The site addressed here, on a bacterial multiubiquitin domain-containing protein, poses a mixed chemical problem. A proline-rich loop and a short helix offer nonpolar surface, while the neighbouring strand and turns present polar backbone and charges of both signs. The binder, an antibody Fv, has to cover the first kind of surface without leaving the second stripped of water and unpaired. All structures are computed, and every statement about binding comes from a prediction of the interface, not from measurement.

Target sequence: MPETETKESAEKRPHKFHIKIDRAEYTVTEKVMTGAELRHVPPMPIGADRDLFEVIPGKPDRLIGDTDGVEIHDGIRFFTAPRQINPGA

Starting heavy and light chains: VH: EVQLVQSGAEVKEPGSSVKVSCKASGGTSSKSAISWVRQAPGQGLEWMGVIQRSVGTTNYAQKFQGRVTITADESTTTVYMELSSLRSDDTALYYCARLDSRNSGSGHPQWFFDPWGQGTLVTVSS VL: AIRMTQSPSSLSASVGDRVTITCRASQSIYSRLNWYQQKPGKAPKVLIYGASNLESGVPSRFSGSGSGTDFTLTISRLQPEDFATYYCQQLFNSSFSFGGGTKVEIK

Numbering runs sequentially along each chain. At the start, heavy-chain W111 lies against target Y26, P42 and P43, and CDR-H3 also hydrogen-bonds to target T27 and T29. CDR-H2 meets target M44, while the light chain covers target H40, M44 and P45. Each trial edits the working design, the best so far, and is compared with it.

In trial 1, the predicted affinity conferred by heavy-chain T58S/N103P falls far short of that of the working design. Heavy-chain T58, in CDR-H2, only grazes target M44, whereas N103, in CDR-H3, hydrogen-bonds to the backbone of target T27. The variant has no reliable pose. Proline cannot donate a hydrogen bond and may distort the loop, although the paired edits leave the cause open.

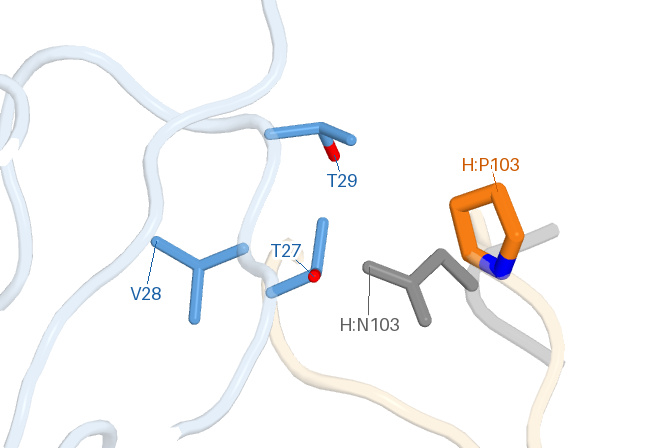
Heavy-chain N103P beside target T27, V28 and T29, with the old side chain gray, the new one orange and target residues blue. Here and below, any dashes link polar atoms that lie close in one sampled model; the discussion ignores those that don't recur across predictions.

Trial 2 makes light-chain N93G, which per the model probably does little to affinity. This CDR-L3 position stays peripheral, brushing target P45 before and both M44 and P45 after. Contacts shift elsewhere: heavy-chain Q52 loses its hydrogen bond to target Y26, for example, while light-chain R32 gains one to the backbone of target H40. The gains and losses may cancel, and the edit is not kept.

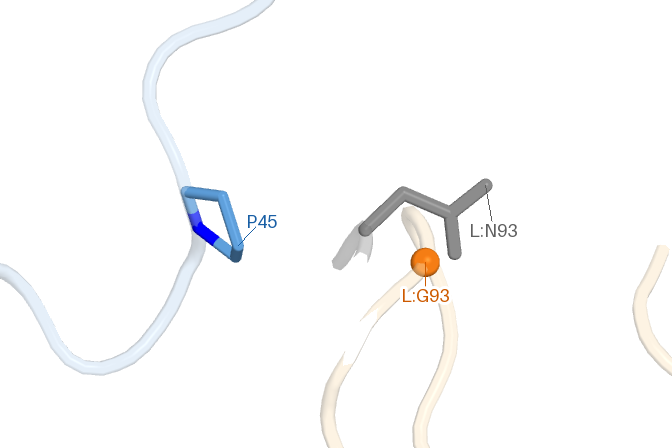
Light-chain N93G beside target P45.

With heavy-chain K31L in trial 3, the modelled hold on the target is essentially unchanged. The CDR-H1 lysine hydrogen-bonds to the backbone of target E25, and leucine makes no persistent contact. That bond appears dispensable, perhaps because water serves equally well at the rim. The lysine stays.

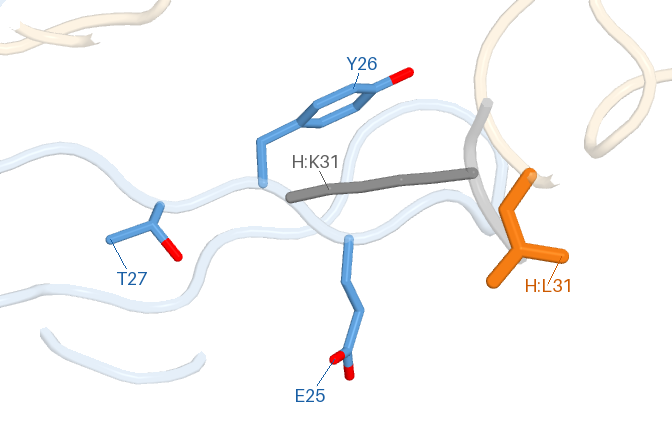
Heavy-chain K31L near target E25, Y26 and T27.

Trial 4 pairs heavy-chain S54P with light-chain R32G, and the computed affinity trails that of the working design by a wide margin. The CDR-H2 serine skims target R23 and A24, and the CDR-L1 arginine rests on target H40; neither replacement keeps a steady contact. Proline restricts a backbone and glycine frees it, so a change in either loop's shape could contribute.

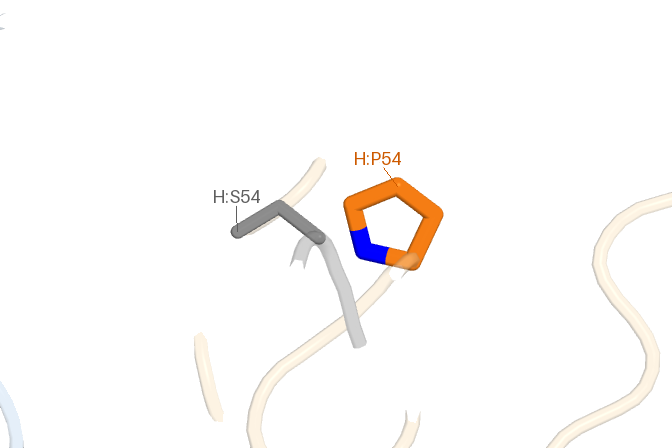
Heavy-chain S54P, with the old binder laid onto the new pose and no target residue close enough to draw.

In trial 5, heavy-chain T57S is predicted to leave affinity about where it is. Threonine at this CDR-H2 position just reaches target M44, and serine settles against it. A small polar side chain presumably buries too little of the methionine for the closer contact to matter, and the edit is set aside.

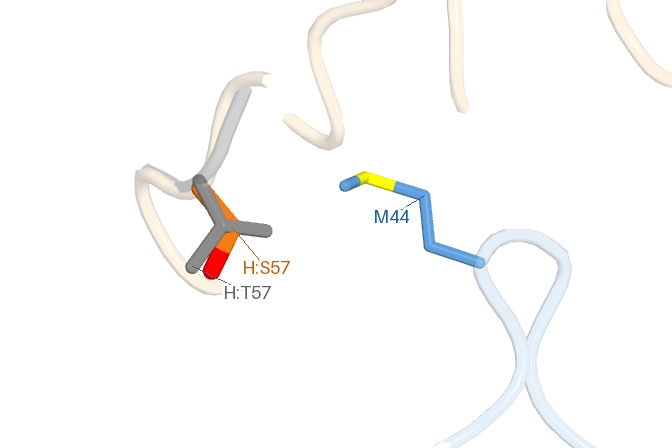
Heavy-chain T57S beside target M44.

With heavy-chain A33E/T58S in trial 6, the predicted hold loosens. Glutamate replaces the CDR-H1 alanine against target P43, and serine gives up the threonine's faint contact with target M44. Heavy-chain Q52 loses its bond to target Y26 and its packing on P43, although heavy-chain N59 and light-chain F96 pick up target M44. A carboxylate pressed against a proline ring finds no partner there, a plausible but unisolated cause. Since T58S retains a pose here, suspicion for trial 1 leans toward N103P.

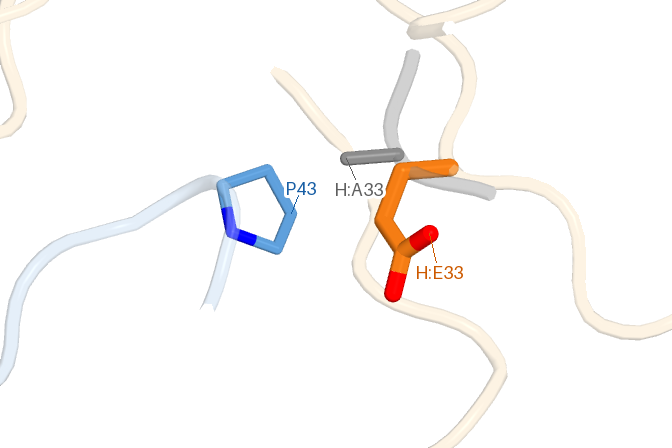
Heavy-chain A33E beside target P43.

In trial 7, the affinity predicted for heavy-chain T57M exceeds that of the working design. Where threonine scarcely meets target M44, methionine packs against it. Serine also makes this contact without benefit, so the gain probably comes from the longer, flexible, nonpolar side chain covering more of its partner. T57M enters the working design.

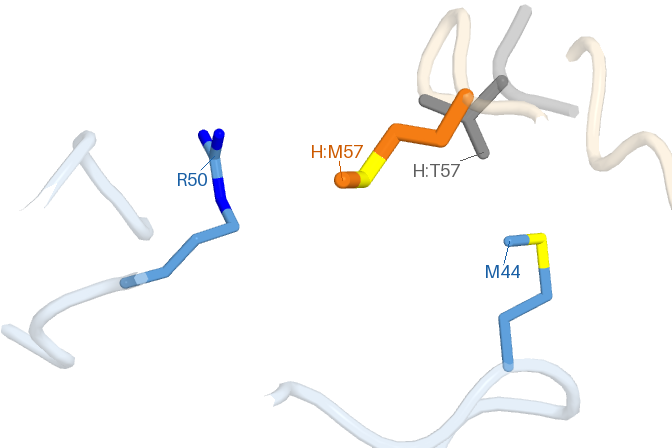
Heavy-chain T57M with target M44 and R50.

Trial 8 combines heavy-chain P109S and light-chain S94P, which per the model lower affinity sharply. The CDR-H3 proline packs on target V41, whereas serine only brushes H40 and V41. Light-chain position 94, in CDR-L3, keeps its contact with target M44. Heavy-chain N103 also loses its bond to target T27, and heavy-chain W111 leaves target Y26. This suggests that the original proline braces CDR-H3, though the new light-chain proline may share responsibility.

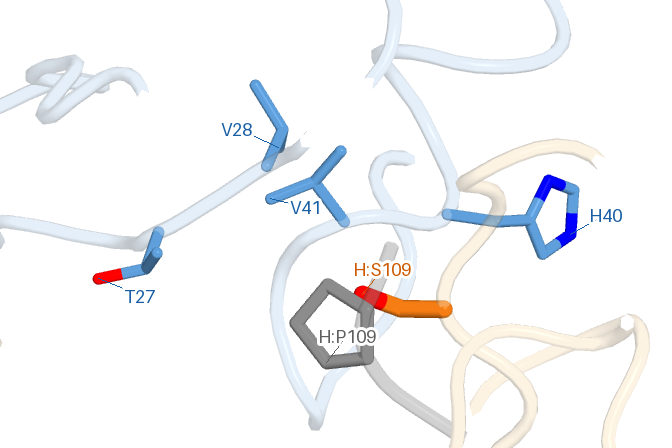
Heavy-chain P109S with target T27, V28, H40 and V41.

With light-chain R32T in trial 9, the computed hold barely changes. Threonine, shorter than arginine, no longer rests on target H40, so that contact seems to contribute little. Its loss alone is thus an unlikely explanation for trial 4, which points instead to the proline or glycine introduced there. The arginine is retained.

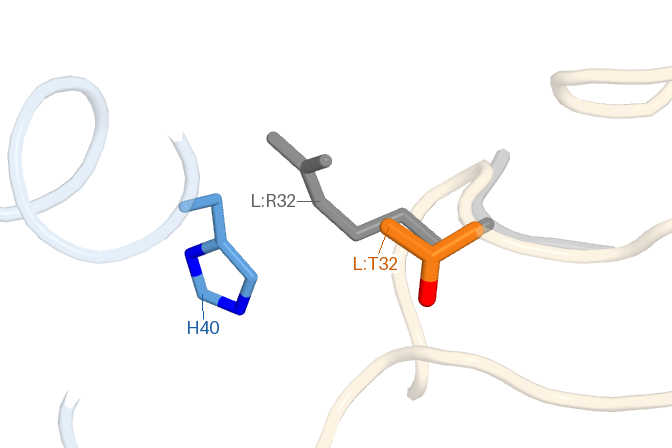
Light-chain R32T near target H40.

Trial 10 joins heavy-chain T58I to light-chain F96L, and the expected affinity lies far below that of the working design. The threonine is marginal to target M44, but the CDR-L3 phenylalanine packs on target P45. No dependable pose emerges for the variant. Aromatic faces pair well with proline rings, and leucine may be a poor substitute, but the two effects cannot be separated.

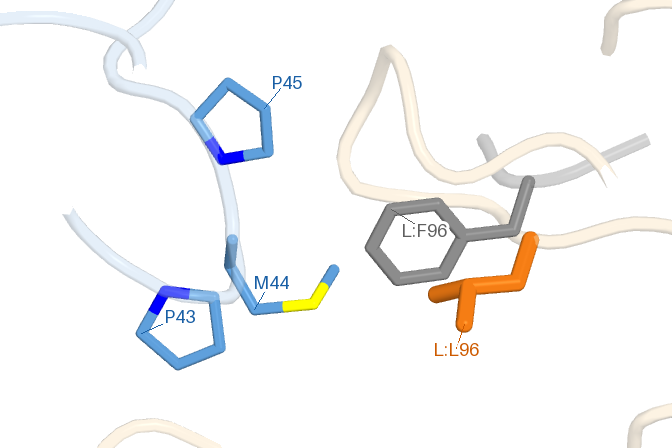
Light-chain F96L with target P43, M44 and P45.

In trial 11, heavy-chain Q52Y/S54E is predicted to reduce affinity severely. Heavy-chain Q52 hydrogen-bonds to target Y26 while packing on P43 and M44, and the nearby serine lies at the fringe by target R23 and A24. Again the pose is too uncertain to read. Tyrosine may be too bulky for the space that glutamine fills, and any attraction between the glutamate and target R23 evidently does not rescue the pair.

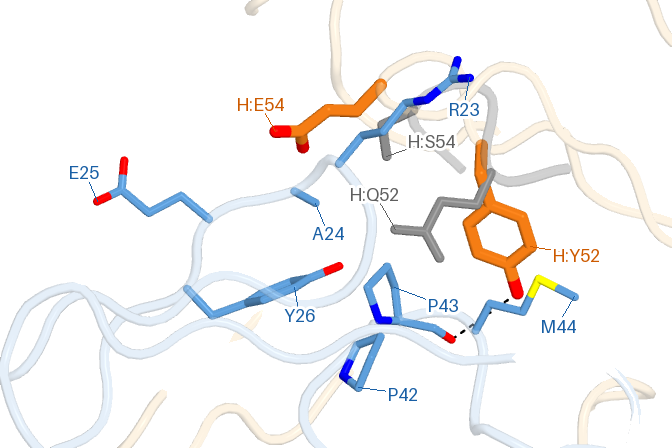
Heavy-chain Q52Y/S54E with target R23 to Y26 and P42 to M44.

With heavy-chain G56D and light-chain F92Y in trial 12, the modelled hold tightens. The CDR-H2 glycine has no steady contact, while aspartate forms a salt bridge with target R23. In CDR-L3, tyrosine preserves the phenylalanine's packing on target H40 and its backbone hydrogen bond to that residue. The new charge pair is the more visible explanation, but neither edit is tested alone. Both join the working design.

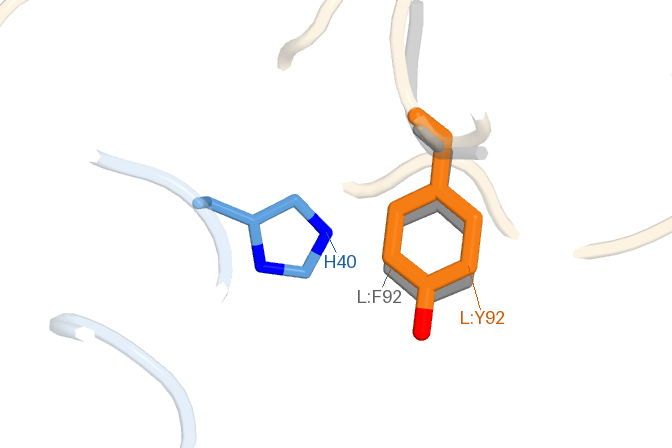
Light-chain F92Y beside target H40.

In trial 13, the computed affinity conferred by light-chain S94L/F96L is much weaker than that of the working design. Leucine at position 94 extends the serine's contact with target M44 to P45, while position 96 shifts from target P45 to M44. Both residues remain covered, so nonpolar contact alone seems insufficient. F96L is shared with trial 10, hinting that the aromatic ring matters, although crowding at position 94 is also possible.

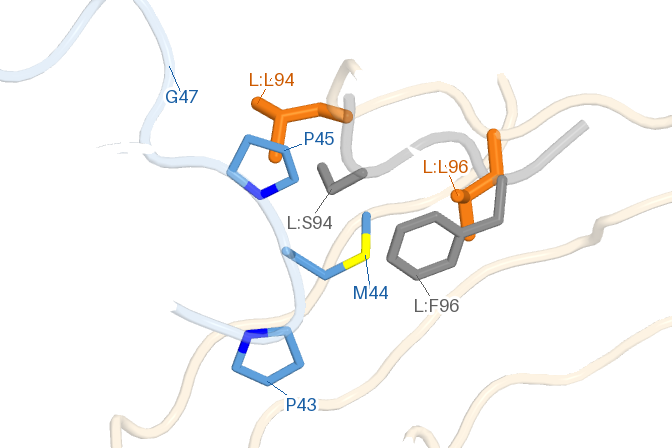
Light-chain S94L/F96L with target P43, M44, P45 and G47.

Trial 14 makes light-chain N93S, which per the model probably does not alter affinity appreciably. Serine, like asparagine, only grazes target P45. Together with the glycine variant, this suggests that the side chain does little here, and asparagine remains.

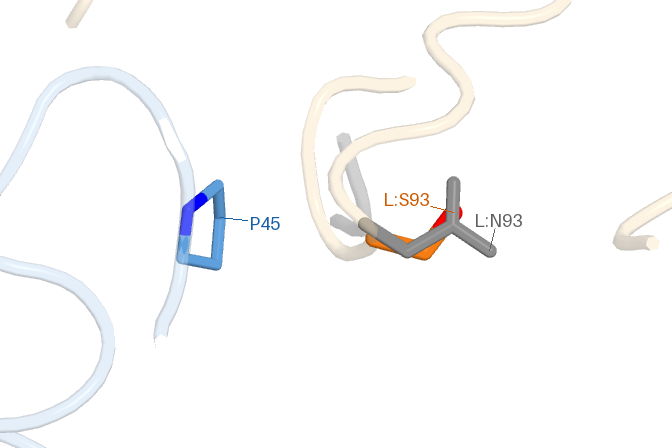
Light-chain N93S beside target P45.

With heavy-chain S106R in trial 15, the predicted hold stays much the same. The CDR-H3 serine skims target E30, and arginine comes loosely near both E30 and E37 without forming a salt bridge. Opposite charges that remain solvated probably gain little from proximity. The edit is not adopted.

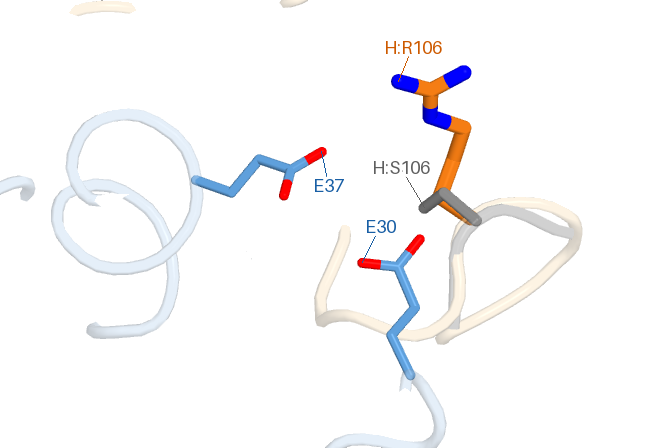
Heavy-chain S106R near target E30 and E37.

In trial 16, the affinity expected from heavy-chain N103Y roughly equals that of the working design. Tyrosine keeps a hydrogen bond to the backbone of target T27 and adds packing against that residue. The position evidently accommodates a large side chain, but the contacts do not explain why the added packing brings no gain. Asparagine stays.

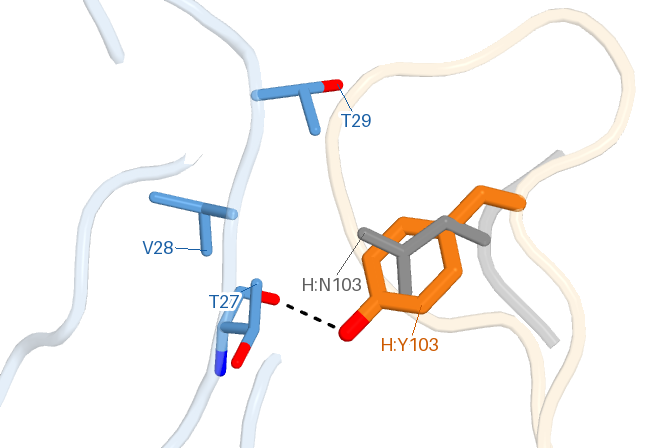
Heavy-chain N103Y beside target T27, V28 and T29.

Trial 17 introduces heavy-chain P109Y/W111D, which the model expects to lower affinity greatly. Both lie in CDR-H3, where the proline covers target V41 and the tryptophan packs on target Y26, P42 and P43 while hydrogen-bonding to the backbone of V41 and P42. The variant cannot be placed reliably. Aspartate would exchange a broad indole for a small charge amid nonpolar rings, and tyrosine may disturb the loop as well.

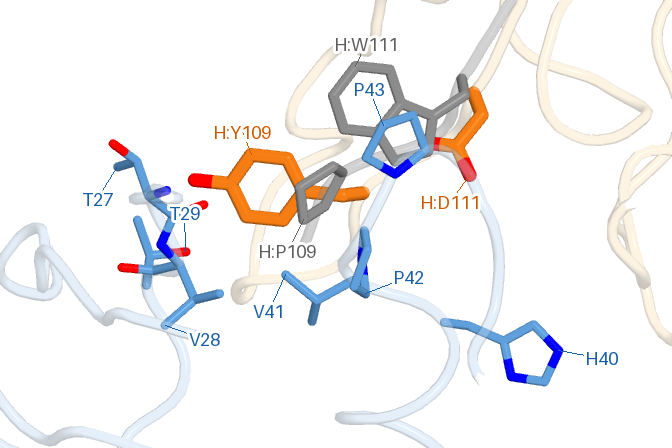
Heavy-chain P109Y/W111D, laid onto the earlier design's pose, with target T27 to T29 and H40 to P43.

With heavy-chain N103Y and light-chain L91N in trial 18, the computed hold is about the same. Tyrosine again bonds to and packs on target T27. In CDR-L3, leucine brushes target P45, and asparagine brushes H40 and P45. The backbone of heavy-chain V55 gains a hydrogen bond to target R23, while heavy-chain W111 loses contact with target Y26. Since N103Y alone is neutral, L91N appears tolerated too. Neither is kept.

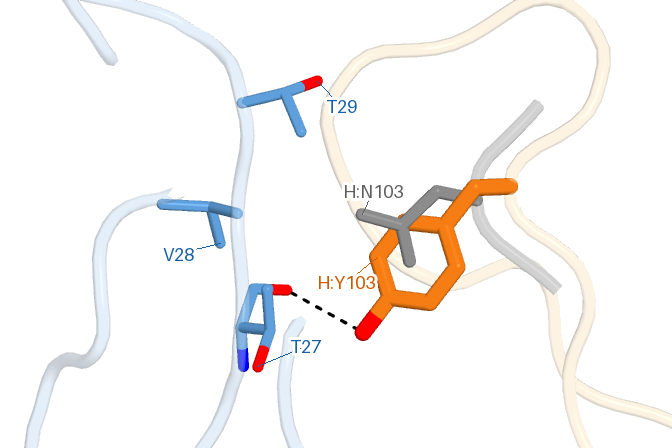
Heavy-chain N103Y in the double variant, beside target T27, V28 and T29.

The best design overall is that of trial 12, carrying heavy-chain G56D/T57M and light-chain F92Y. Its interface is modelled with confidence, and its predicted affinity exceeds that of the start.

Final heavy and light chains: VH: EVQLVQSGAEVKEPGSSVKVSCKASGGTSSKSAISWVRQAPGQGLEWMGVIQRSVDMTNYAQKFQGRVTITADESTTTVYMELSSLRSDDTALYYCARLDSRNSGSGHPQWFFDPWGQGTLVTVSS VL: AIRMTQSPSSLSASVGDRVTITCRASQSIYSRLNWYQQKPGKAPKVLIYGASNLESGVPSRFSGSGSGTDFTLTISRLQPEDFATYYCQQLYNSSFSFGGGTKVEIK

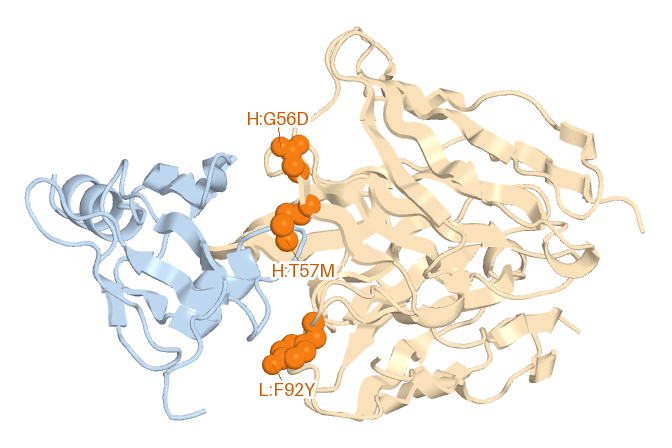
The final complex, with the target pale blue, the binder pale orange and side chains that differ from the start shown as orange spheres.

The predictions favor a binder that closely covers the target's V41 to P45 stretch. That means tryptophan at heavy-chain 111, proline at heavy-chain 109, a small uncharged residue at heavy-chain 33 and an aromatic ring at light-chain 96, with heavy-chain Q52 linking this patch to target Y26. These preferences are inferred from contacts and paired edits. The best-isolated preference is for a long nonpolar side chain at heavy-chain 57, against target M44. An acid at heavy-chain 56 facing target R23 is favored in combination with tyrosine at light-chain 92 on target H40. Heavy-chain 31, 103 and 106 and light-chain 32, 91 and 93 allow some variation with little predicted change. The predictions argue against new prolines in the binding loops, charges against the target's prolines, extra bulk at heavy-chain 52 and replacement of the central aromatic side chains.